Side-chain swaps in a nanobody modelled against a DUF4258 protein

The target was a DUF4258 domain-containing protein from Sphingomonadales, possibly a single domain of it.

Target sequence: MRQATAKTVVDFKPSAERIQQTIRAIAEKDHKVFFGPHSKRRMHERGITRLDAVRVLKKGHVDGVIVPGDKVGEWKCKITGKVKGSREIGVVTIVSNGTSIFVKTVEWEDL

Starting nanobody, numbered sequentially along the chain: QVQLQESGGGLVQPGGSLRLSCTASESLSTISRMGWYRQISGKERELVARIKFFSGRTDYSDSVKGRFTITRDNTKNTVYLQMNSLKRGDTAVYYCNASVLKDDETAHIWGQGTQVTVSS

This is the structural model for those sequences.
Amino acid sequence: MRQATAKTVVDFKPSAERIQQTIRAIAEKDHKVFFGPHSKRRMHERGITRLDAVRVLKKGHVDGVIVPGDKVGEWKCKITGKVKGSREIGVVTIVSNGTSIFVKTVEWEDL
Amino acid sequence: QVQLQESGGGLVQPGGSLRLSCTASESLSTISRMGWYRQISGKERELVARIKFFSGRTDYSDSVKGRFTITRDNTKNTVYLQMNSLKRGDTAVYYCNASVLKDDETAHIWGQGTQVTVSS
Repeated sequence: MRQATAKTVVDFKPSAERIQQTIRAIAEKDHKVFFGPHSKRRMHERGITRLDAVRVLKKGHVDGVIVPGDKVGEWKCKITGKVKGSREIGVVTIVSNGTSIFVKTVEWEDL
Repeated sequence: QVQLQESGGGLVQPGGSLRLSCTASESLSTISRMGWYRQISGKERELVARIKFFSGRTDYSDSVKGRFTITRDNTKNTVYLQMNSLKRGDTAVYYCNASVLKDDETAHIWGQGTQVTVSS
């Protein structure tokens, strides 16, 4: 696929199953999951730990649309999953080139 | 702006059935979940039933499990709540909710509510 040396590559939108598998694979390598200042503030405010967020990336499910990120090769989606068996969190992520995750925010899913 | 239109509420006797529907005004791919919440007079709004659009997974409150069923019309942004074996305690205003991803966070859209009254 990479005729990439001289031409713009058109990224095809991954299926929910494919991006979910990709996210899970990346999350097994903690050093490839990045948290910015915004996501750290939201987690602090909400009492959600980095460990909780990473667990949801490893075992959760895509819960919403998959949209392009800011750059070619980026896809944004939300992964949700339960923590401590009952309460659910959502982790809004950008997956970059299938190799790293940037966590945009973490939120409780109950209203 | 997306709006939710509920219908199907009304007056029914105990043991009866009703079917609620909720349609989003636009066919938006950004909707991740839709569901029903209810507010019983004098109480806080509580989850009744919710369906996740991508997985089809459902959640129900314990008080309605086995009696209520949420379903989605795959061809429309519409969900239905089939309410069977209704009890007086199910009397409430039922609100539709849709969850959408907006600016890296989840936003919620609410309907205006539809009254369900279970009374003889």

All structures and binding effects reported here were computed, not measured.

The first candidate was p.Lys52Arg/p.Phe54Leu, in the binder's CDR2. Lys52 had rested against target Asp63 and formed a salt bridge with Glu88, while Phe54 had covered target Ala16, Val62, Gly64 and Val65. Following these swaps, the complex showed greatly improved predicted binding, and the candidate replaced the starting design as the reference. Arg52 bridged both Asp63 and Glu88 and hydrogen-bonded to target Thr80, and Leu54 kept the nonpolar contacts except Val65. Arginine's broad charged end probably suited the neighbouring acids, although neither swap was tested alone.

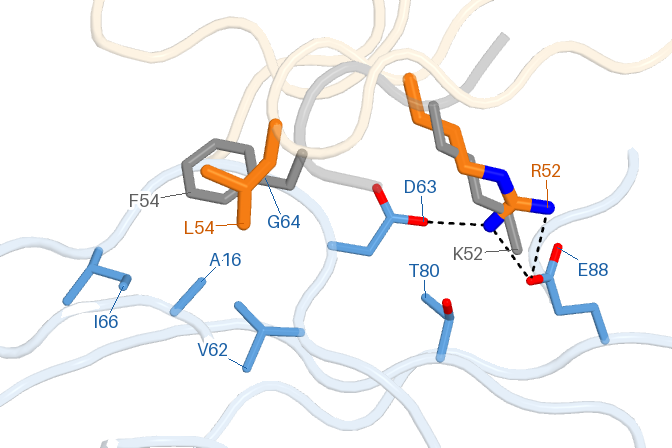
Binder swaps p.Lys52Arg/p.Phe54Leu near target Ala16, Val62, Asp63, Thr80 and Glu88, with old side chains gray, new ones orange and target residues blue. Only one of the repeated predictions is pictured each time, with dashes for its possible hydrogen bonds; a bond that most other predictions lack is treated as absent in the text.

Next came p.Arg33Lys/p.Leu101Asn. Arg33, in CDR1, had formed salt bridges with target Asp63, Glu88 and Glu109, and Leu101, in CDR3, had lain against target Val92. Owing to this pair, the modelled complex weakened sharply, and the reference was kept. Lys33 missed Glu88 and sat near the like charge of target Lys78, while Asn101 left Val92 and only grazed Val65. Lysine apparently could not span the acids as arginine had, and the lost hydrophobic contact may have added to the cost.

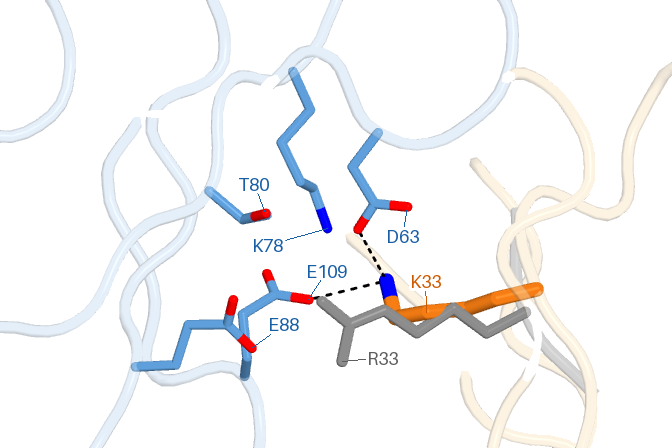
Binder swap p.Arg33Lys with target Asp63, Lys78, Glu88 and Glu109.

The candidate p.Ile31Ala/p.Leu54Val shortened two nonpolar side chains. Ile31, in CDR1, had only brushed target Val65, whereas Leu54 had contacted Ala16, Val62 and Gly64. In this model, the swaps appeared to leave the binder no better or worse at binding, and they were not adopted. Ala31 remained peripheral, and Val54 retained only Gly64, suggesting that full coverage of this patch was not essential.

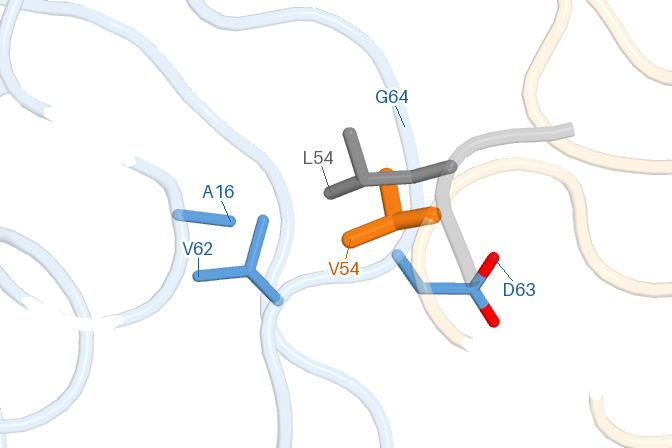
Binder swap p.Leu54Val with target Ala16, Val62, Asp63 and Gly64.

Considered next was p.Ile31Asp/p.Arg52Gly, which altered the light touch of Ile31 on target Val65 and removed the side chain engaging target Asp63, Thr80 and Glu88. It tended to worsen predicted binding and was set aside. Gly52 scarcely reached Asp63. New hydrogen bonds joined the backbones of Asp31 and target Val65, and linked binder Leu54 and Ser55 to Asp63, but they apparently did not make up for the arginine's salt bridges.

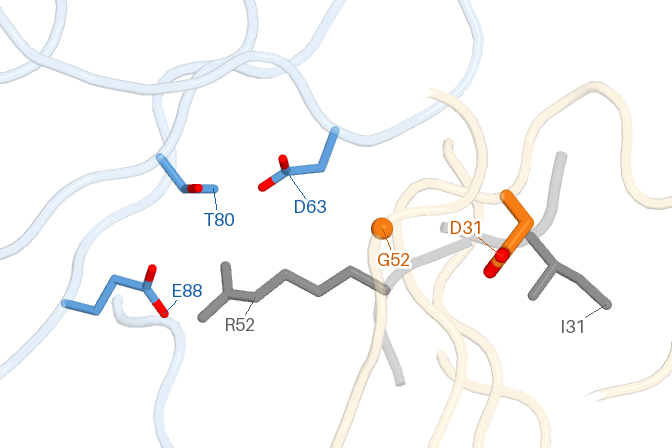
Binder swaps p.Ile31Asp/p.Arg52Gly with target Asp63, Thr80 and Glu88.

The p.Arg33Ser/p.Arg57Ile candidate replaced two arginines: Arg33, which had bridged target Asp63, Glu88 and Glu109, and Arg57 in CDR2, which had no stable contact in the reference. Its computed binding was weaker than that of the reference, which stayed in place. Neither new residue engaged the target consistently, so the loss of charge pairing at position 33 was the likelier cause.

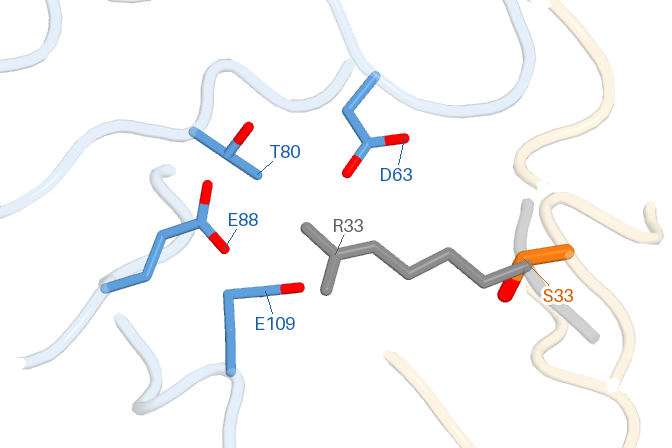
Binder swap p.Arg33Ser with target Asp63, Thr80, Glu88 and Glu109.

In p.Thr30Ile/p.Asp104Glu, the CDR1 residue Thr30 had skimmed target Val65, and the CDR3 residue Asp104 had paired with target Lys76 and Lys104, also resting against the latter. Following these swaps, predicted binding was severely impaired, and the candidate was dropped. Ile30 stayed marginal, while Glu104 kept only the salt bridge to Lys104. The charge was unchanged, so the extra methylene probably placed the carboxylate poorly for reaching both lysines.

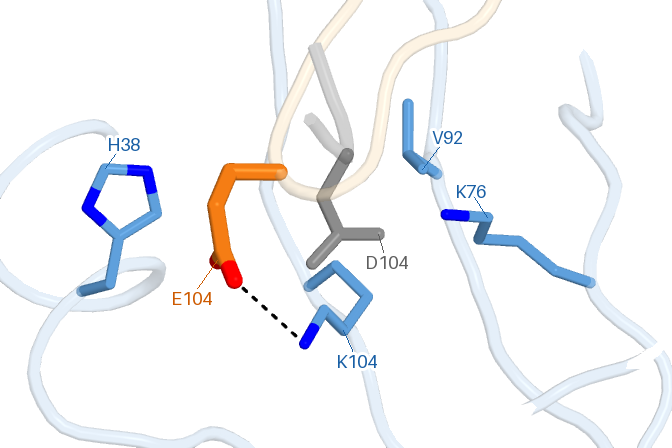
Binder swap p.Asp104Glu with target His38, Lys76, Val92 and Lys104.

The swaps p.Arg57Ser/p.Asp103Gly affected CDR2 and CDR3 residues that had made no lasting contact with the target. Owing to the pair, the modelled complex strengthened, and this candidate became the reference. Ser57 also made no stable contact, but the backbone of Gly103 hydrogen-bonded to target Lys76. Glycine's flexibility may have let the loop settle against that lysine, though a contribution from Ser57 could not be excluded.

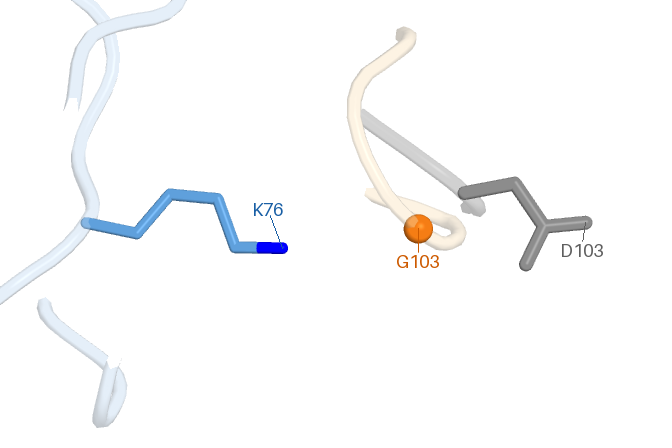
Binder swap p.Asp103Gly beside target Lys76.

The following candidate was p.Ser32Asn/p.Ser55Thr. Ser32, in CDR1, had lightly touched target Asp63 and Gly64, and Ser55, in CDR2, had no persistent partner. In this model, the swaps appeared to leave binding about where it was, and the reference was retained. Asn32 lay against Asp63 and Gly64 and hydrogen-bonded to the target backbone at Asp63 and Val65, while Thr55 stayed unengaged. Binder Thr106 lost its backbone hydrogen bond to target Glu107, which may have offset any gain.

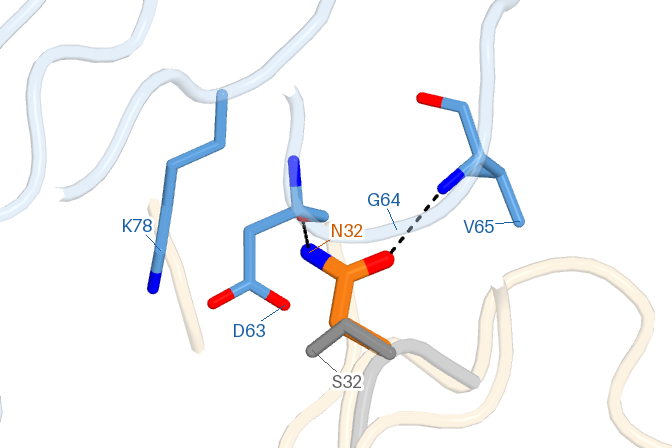
Binder swap p.Ser32Asn with target Asp63, Gly64, Val65 and Lys78.

Consider p.Ser29Gly/p.Thr106Leu. Ser29, in CDR1, had grazed target Val65, while Thr106, in CDR3, had hydrogen-bonded to target Lys78 and Glu107, with a backbone bond to the latter as well. The pair tended to worsen predicted binding and was not carried forward. Gly29 lost contact, and Leu106 lay against target Lys78, Gly90, Val92 and Glu107 without those hydrogen bonds. Nonpolar bulk seemed a poor substitute for a hydroxyl between charged partners.

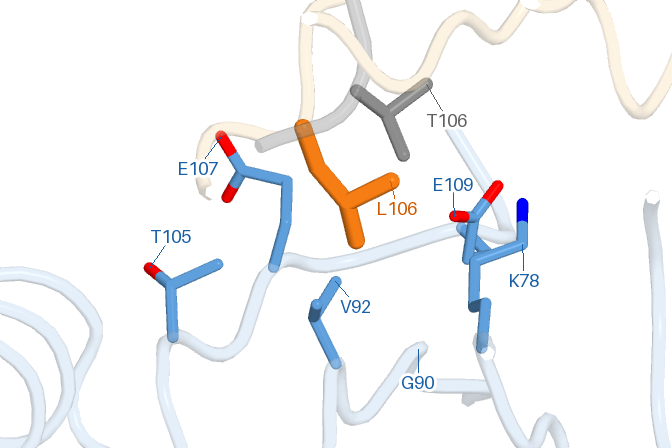
Binder swap p.Thr106Leu with target Lys78, Gly90, Val92 and Glu107.

The p.Arg33Asn/p.Thr106Asn candidate placed amides where Arg33 had paired with target Asp63, Glu88 and Glu109 and where Thr106 had bonded to target Lys78 and Glu107. Its predicted binding was far weaker than that of the reference, and it was discarded. The binder could not be placed reliably, so no new contacts could be assigned. Disturbing both polar sites together was a plausible cause.

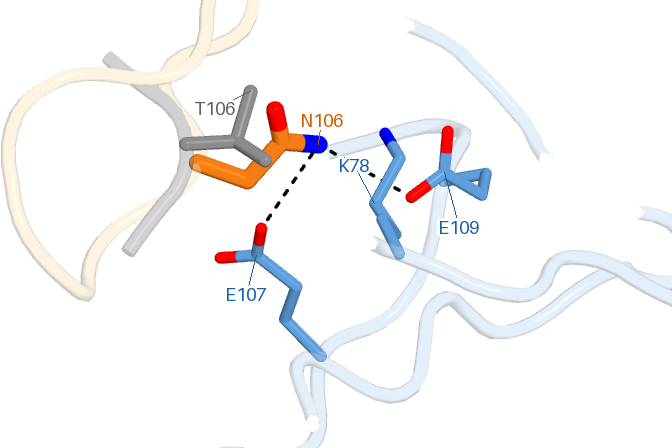
Binder swap p.Thr106Asn with target Lys78, Glu107 and Glu109.

With p.Arg52Ala/p.Asp104Asn, the binder gave up charges that had faced target Asp63 and Glu88 at position 52, and target Lys76 and Lys104 at position 104. Following these swaps, the complex showed heavily impaired predicted binding, leaving the reference unchanged. Ala52 made only slight contact with Asp63. Asn104 hydrogen-bonded to Lys76 and still lay against Lys104, but formed no salt bridge. The loss of charge pairing probably explained the result, although the share of each position was unresolved.

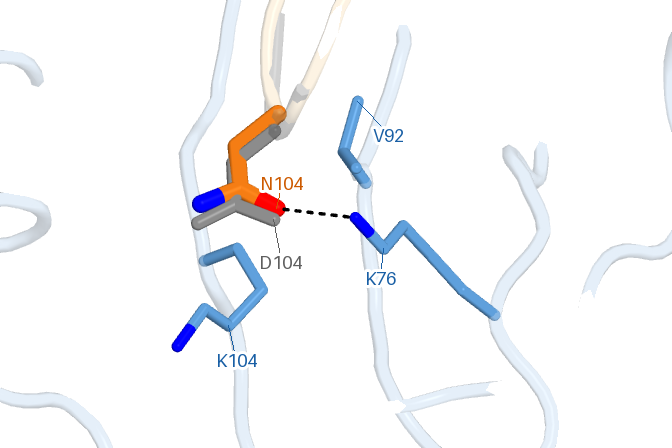
Binder swap p.Asp104Asn with target Lys76, Val92 and Lys104.

Both swaps in p.Asp104Thr/p.Thr106Lys fell in CDR3, where Asp104 had bridged target Lys76 and Lys104 and Thr106 had bonded to target Lys78 and Glu107. Owing to them, the modelled complex weakened greatly, and the candidate was rejected. The binder shifted on the target: Thr104 found no stable partner, and Lys106 paired with target Glu109, which binder Arg33 no longer bridged. Binder Leu101 and Gly103 also lost their contacts with Val92 and Lys76, suggesting that the original residues had helped to anchor the loop.

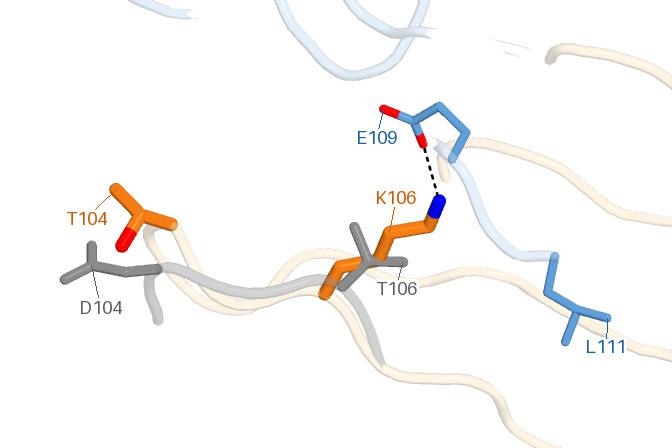
Binder swaps p.Asp104Thr/p.Thr106Lys near target Glu109 and Leu111, with the old binder laid onto the new pose.

The candidate p.Arg33Gln/p.Glu105Thr removed the salt bridges from Arg33 to target Asp63, Glu88 and Glu109. It also replaced Glu105 in CDR3, which had paired with target Arg42, hydrogen-bonded to His38 and contacted Thr105, while lying near the like-charged Glu107. In this model, the swaps appeared to leave the binder much worse at binding, and neither was kept. Gln33 only brushed Asp63 and Glu109, and the binder's new threonine bonded to Glu107 but lost the glutamate's partners. Any relief of repulsion was apparently outweighed by the missing salt bridges.

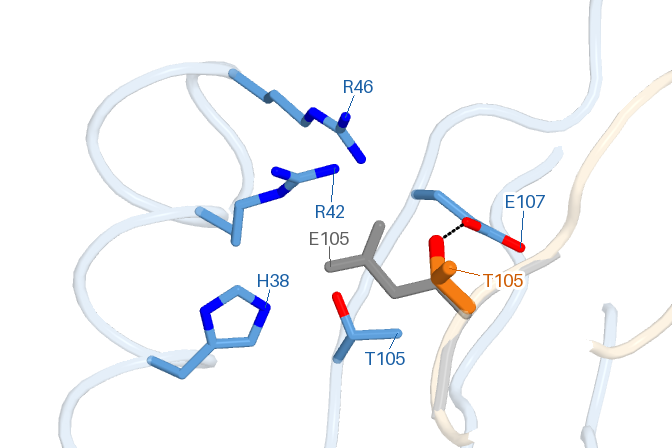
Binder swap p.Glu105Thr with target His38, Arg42, Thr105 and Glu107.

Considered next was p.Ser32Asn/p.Phe53Leu. Ser32 had made only light contact with target Asp63 and Gly64, and Phe53, in CDR2, had no regular contact. The pair tended to improve predicted binding and became the reference. Asn32 rested on Gly64 and hydrogen-bonded to the backbone of target Val65. Leu53 remained unengaged, but its neighbour Leu54 regained contact with Gly64. Because Asn32 had brought no net gain alongside Thr55, its contacts alone did not explain the result, and Leu53 may have acted indirectly on loop shape.

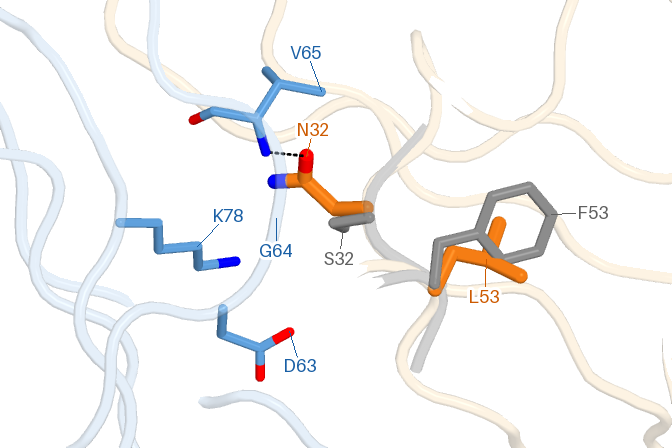
Binder swaps p.Ser32Asn/p.Phe53Leu with target Asp63, Gly64, Val65 and Lys78.

The p.Arg33Tyr/p.Thr106Ser candidate changed the arginine facing target Asp63, Glu88 and Glu109 and the threonine bonded to target Lys78 and Glu107. Its computed binding was far weaker than that of the reference, which was retained. Ser106 preserved hydrogen bonds to both partners, though not the backbone bond, whereas Tyr33 merely skimmed Lys78 and Glu109. The uncharged ring at position 33 was therefore the more probable cause.

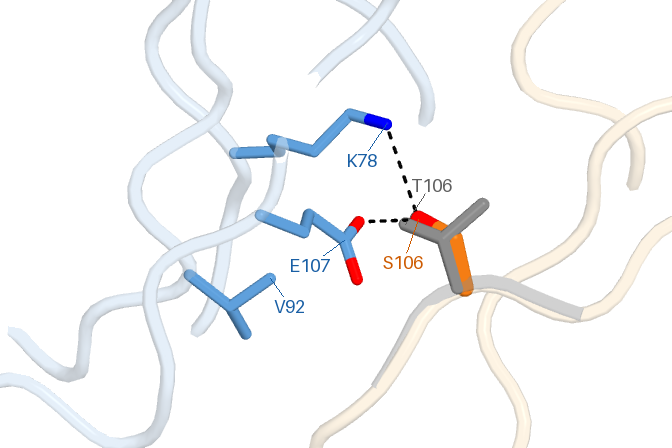
Binder swap p.Thr106Ser with target Lys78, Val92 and Glu107.

In p.Glu105Tyr/p.Thr106Trp, aromatic residues replaced Glu105, which had engaged target His38, Arg42 and Thr105, and Thr106, which had bonded to target Lys78 and Glu107. Following these swaps, predicted binding was greatly impaired, and the candidate was not adopted. No dependable binding geometry emerged, so the reason remained uncertain, but adjacent large rings may have crowded the site while removing its polar pairing.

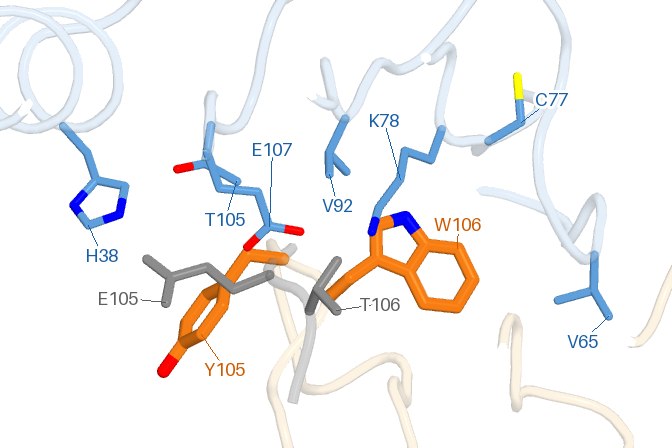
Binder swaps p.Glu105Tyr/p.Thr106Trp with target His38, Lys78, Val92, Thr105 and Glu107.

The best design overall was thus the reference established by p.Ser32Asn/p.Phe53Leu, which also carried p.Lys52Arg/p.Phe54Leu and p.Arg57Ser/p.Asp103Gly. It was predicted to bind far better than the starting nanobody, with a confidently modelled interface.

Final sequence: QVQLQESGGGLVQPGGSLRLSCTASESLSTINRMGWYRQISGKERELVARIRLLSGSTDYSDSVKGRFTITRDNTKNTVYLQMNSLKRGDTAVYYCNASVLKGDETAHIWGQGTQVTVSS

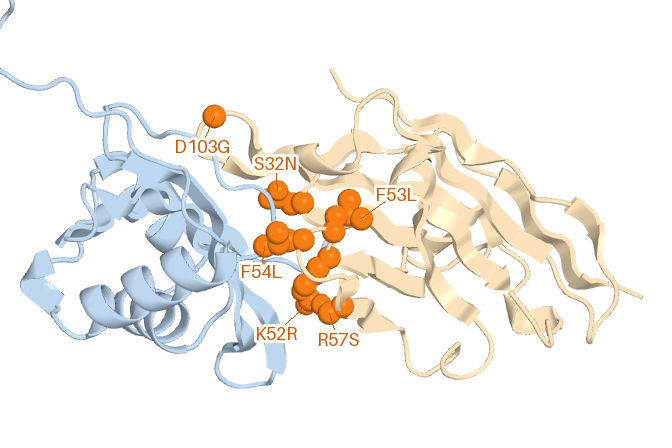
The whole final complex, with the target pale blue, the binder pale orange and side chains that differ from the start as orange spheres.

Taken together, the predictions favored closely fitted charge pairing. The target's acidic patch of Asp63, Glu88 and Glu109 was best met by arginines at binder positions 33 and 52, supported by the unaltered Arg50. In CDR3, they favored aspartate at 104 for target Lys76 and Lys104, glutamate at 105 for His38 and Arg42, and a small hydroxyl residue at 106, preferably threonine, for Lys78 and Glu107. Glycine at 103 and asparagine at 32 accompanied gains and offered hydrogen bonds involving backbone atoms.

Nonpolar contacts completed the interface: binder Leu54 met target Ala16, Val62 and Gly64, where valine was also tolerated, and binder Leu101 met Val92. Binder Tyr37, His108 and Trp110 lay against target Leu111 but were never varied. Although swaps were always made in pairs, the predictions argued against neutralizing the paired charges, substituting lysine at 33 or glutamate at 104 merely because the charge matched, and placing bulky side chains at 105 and 106.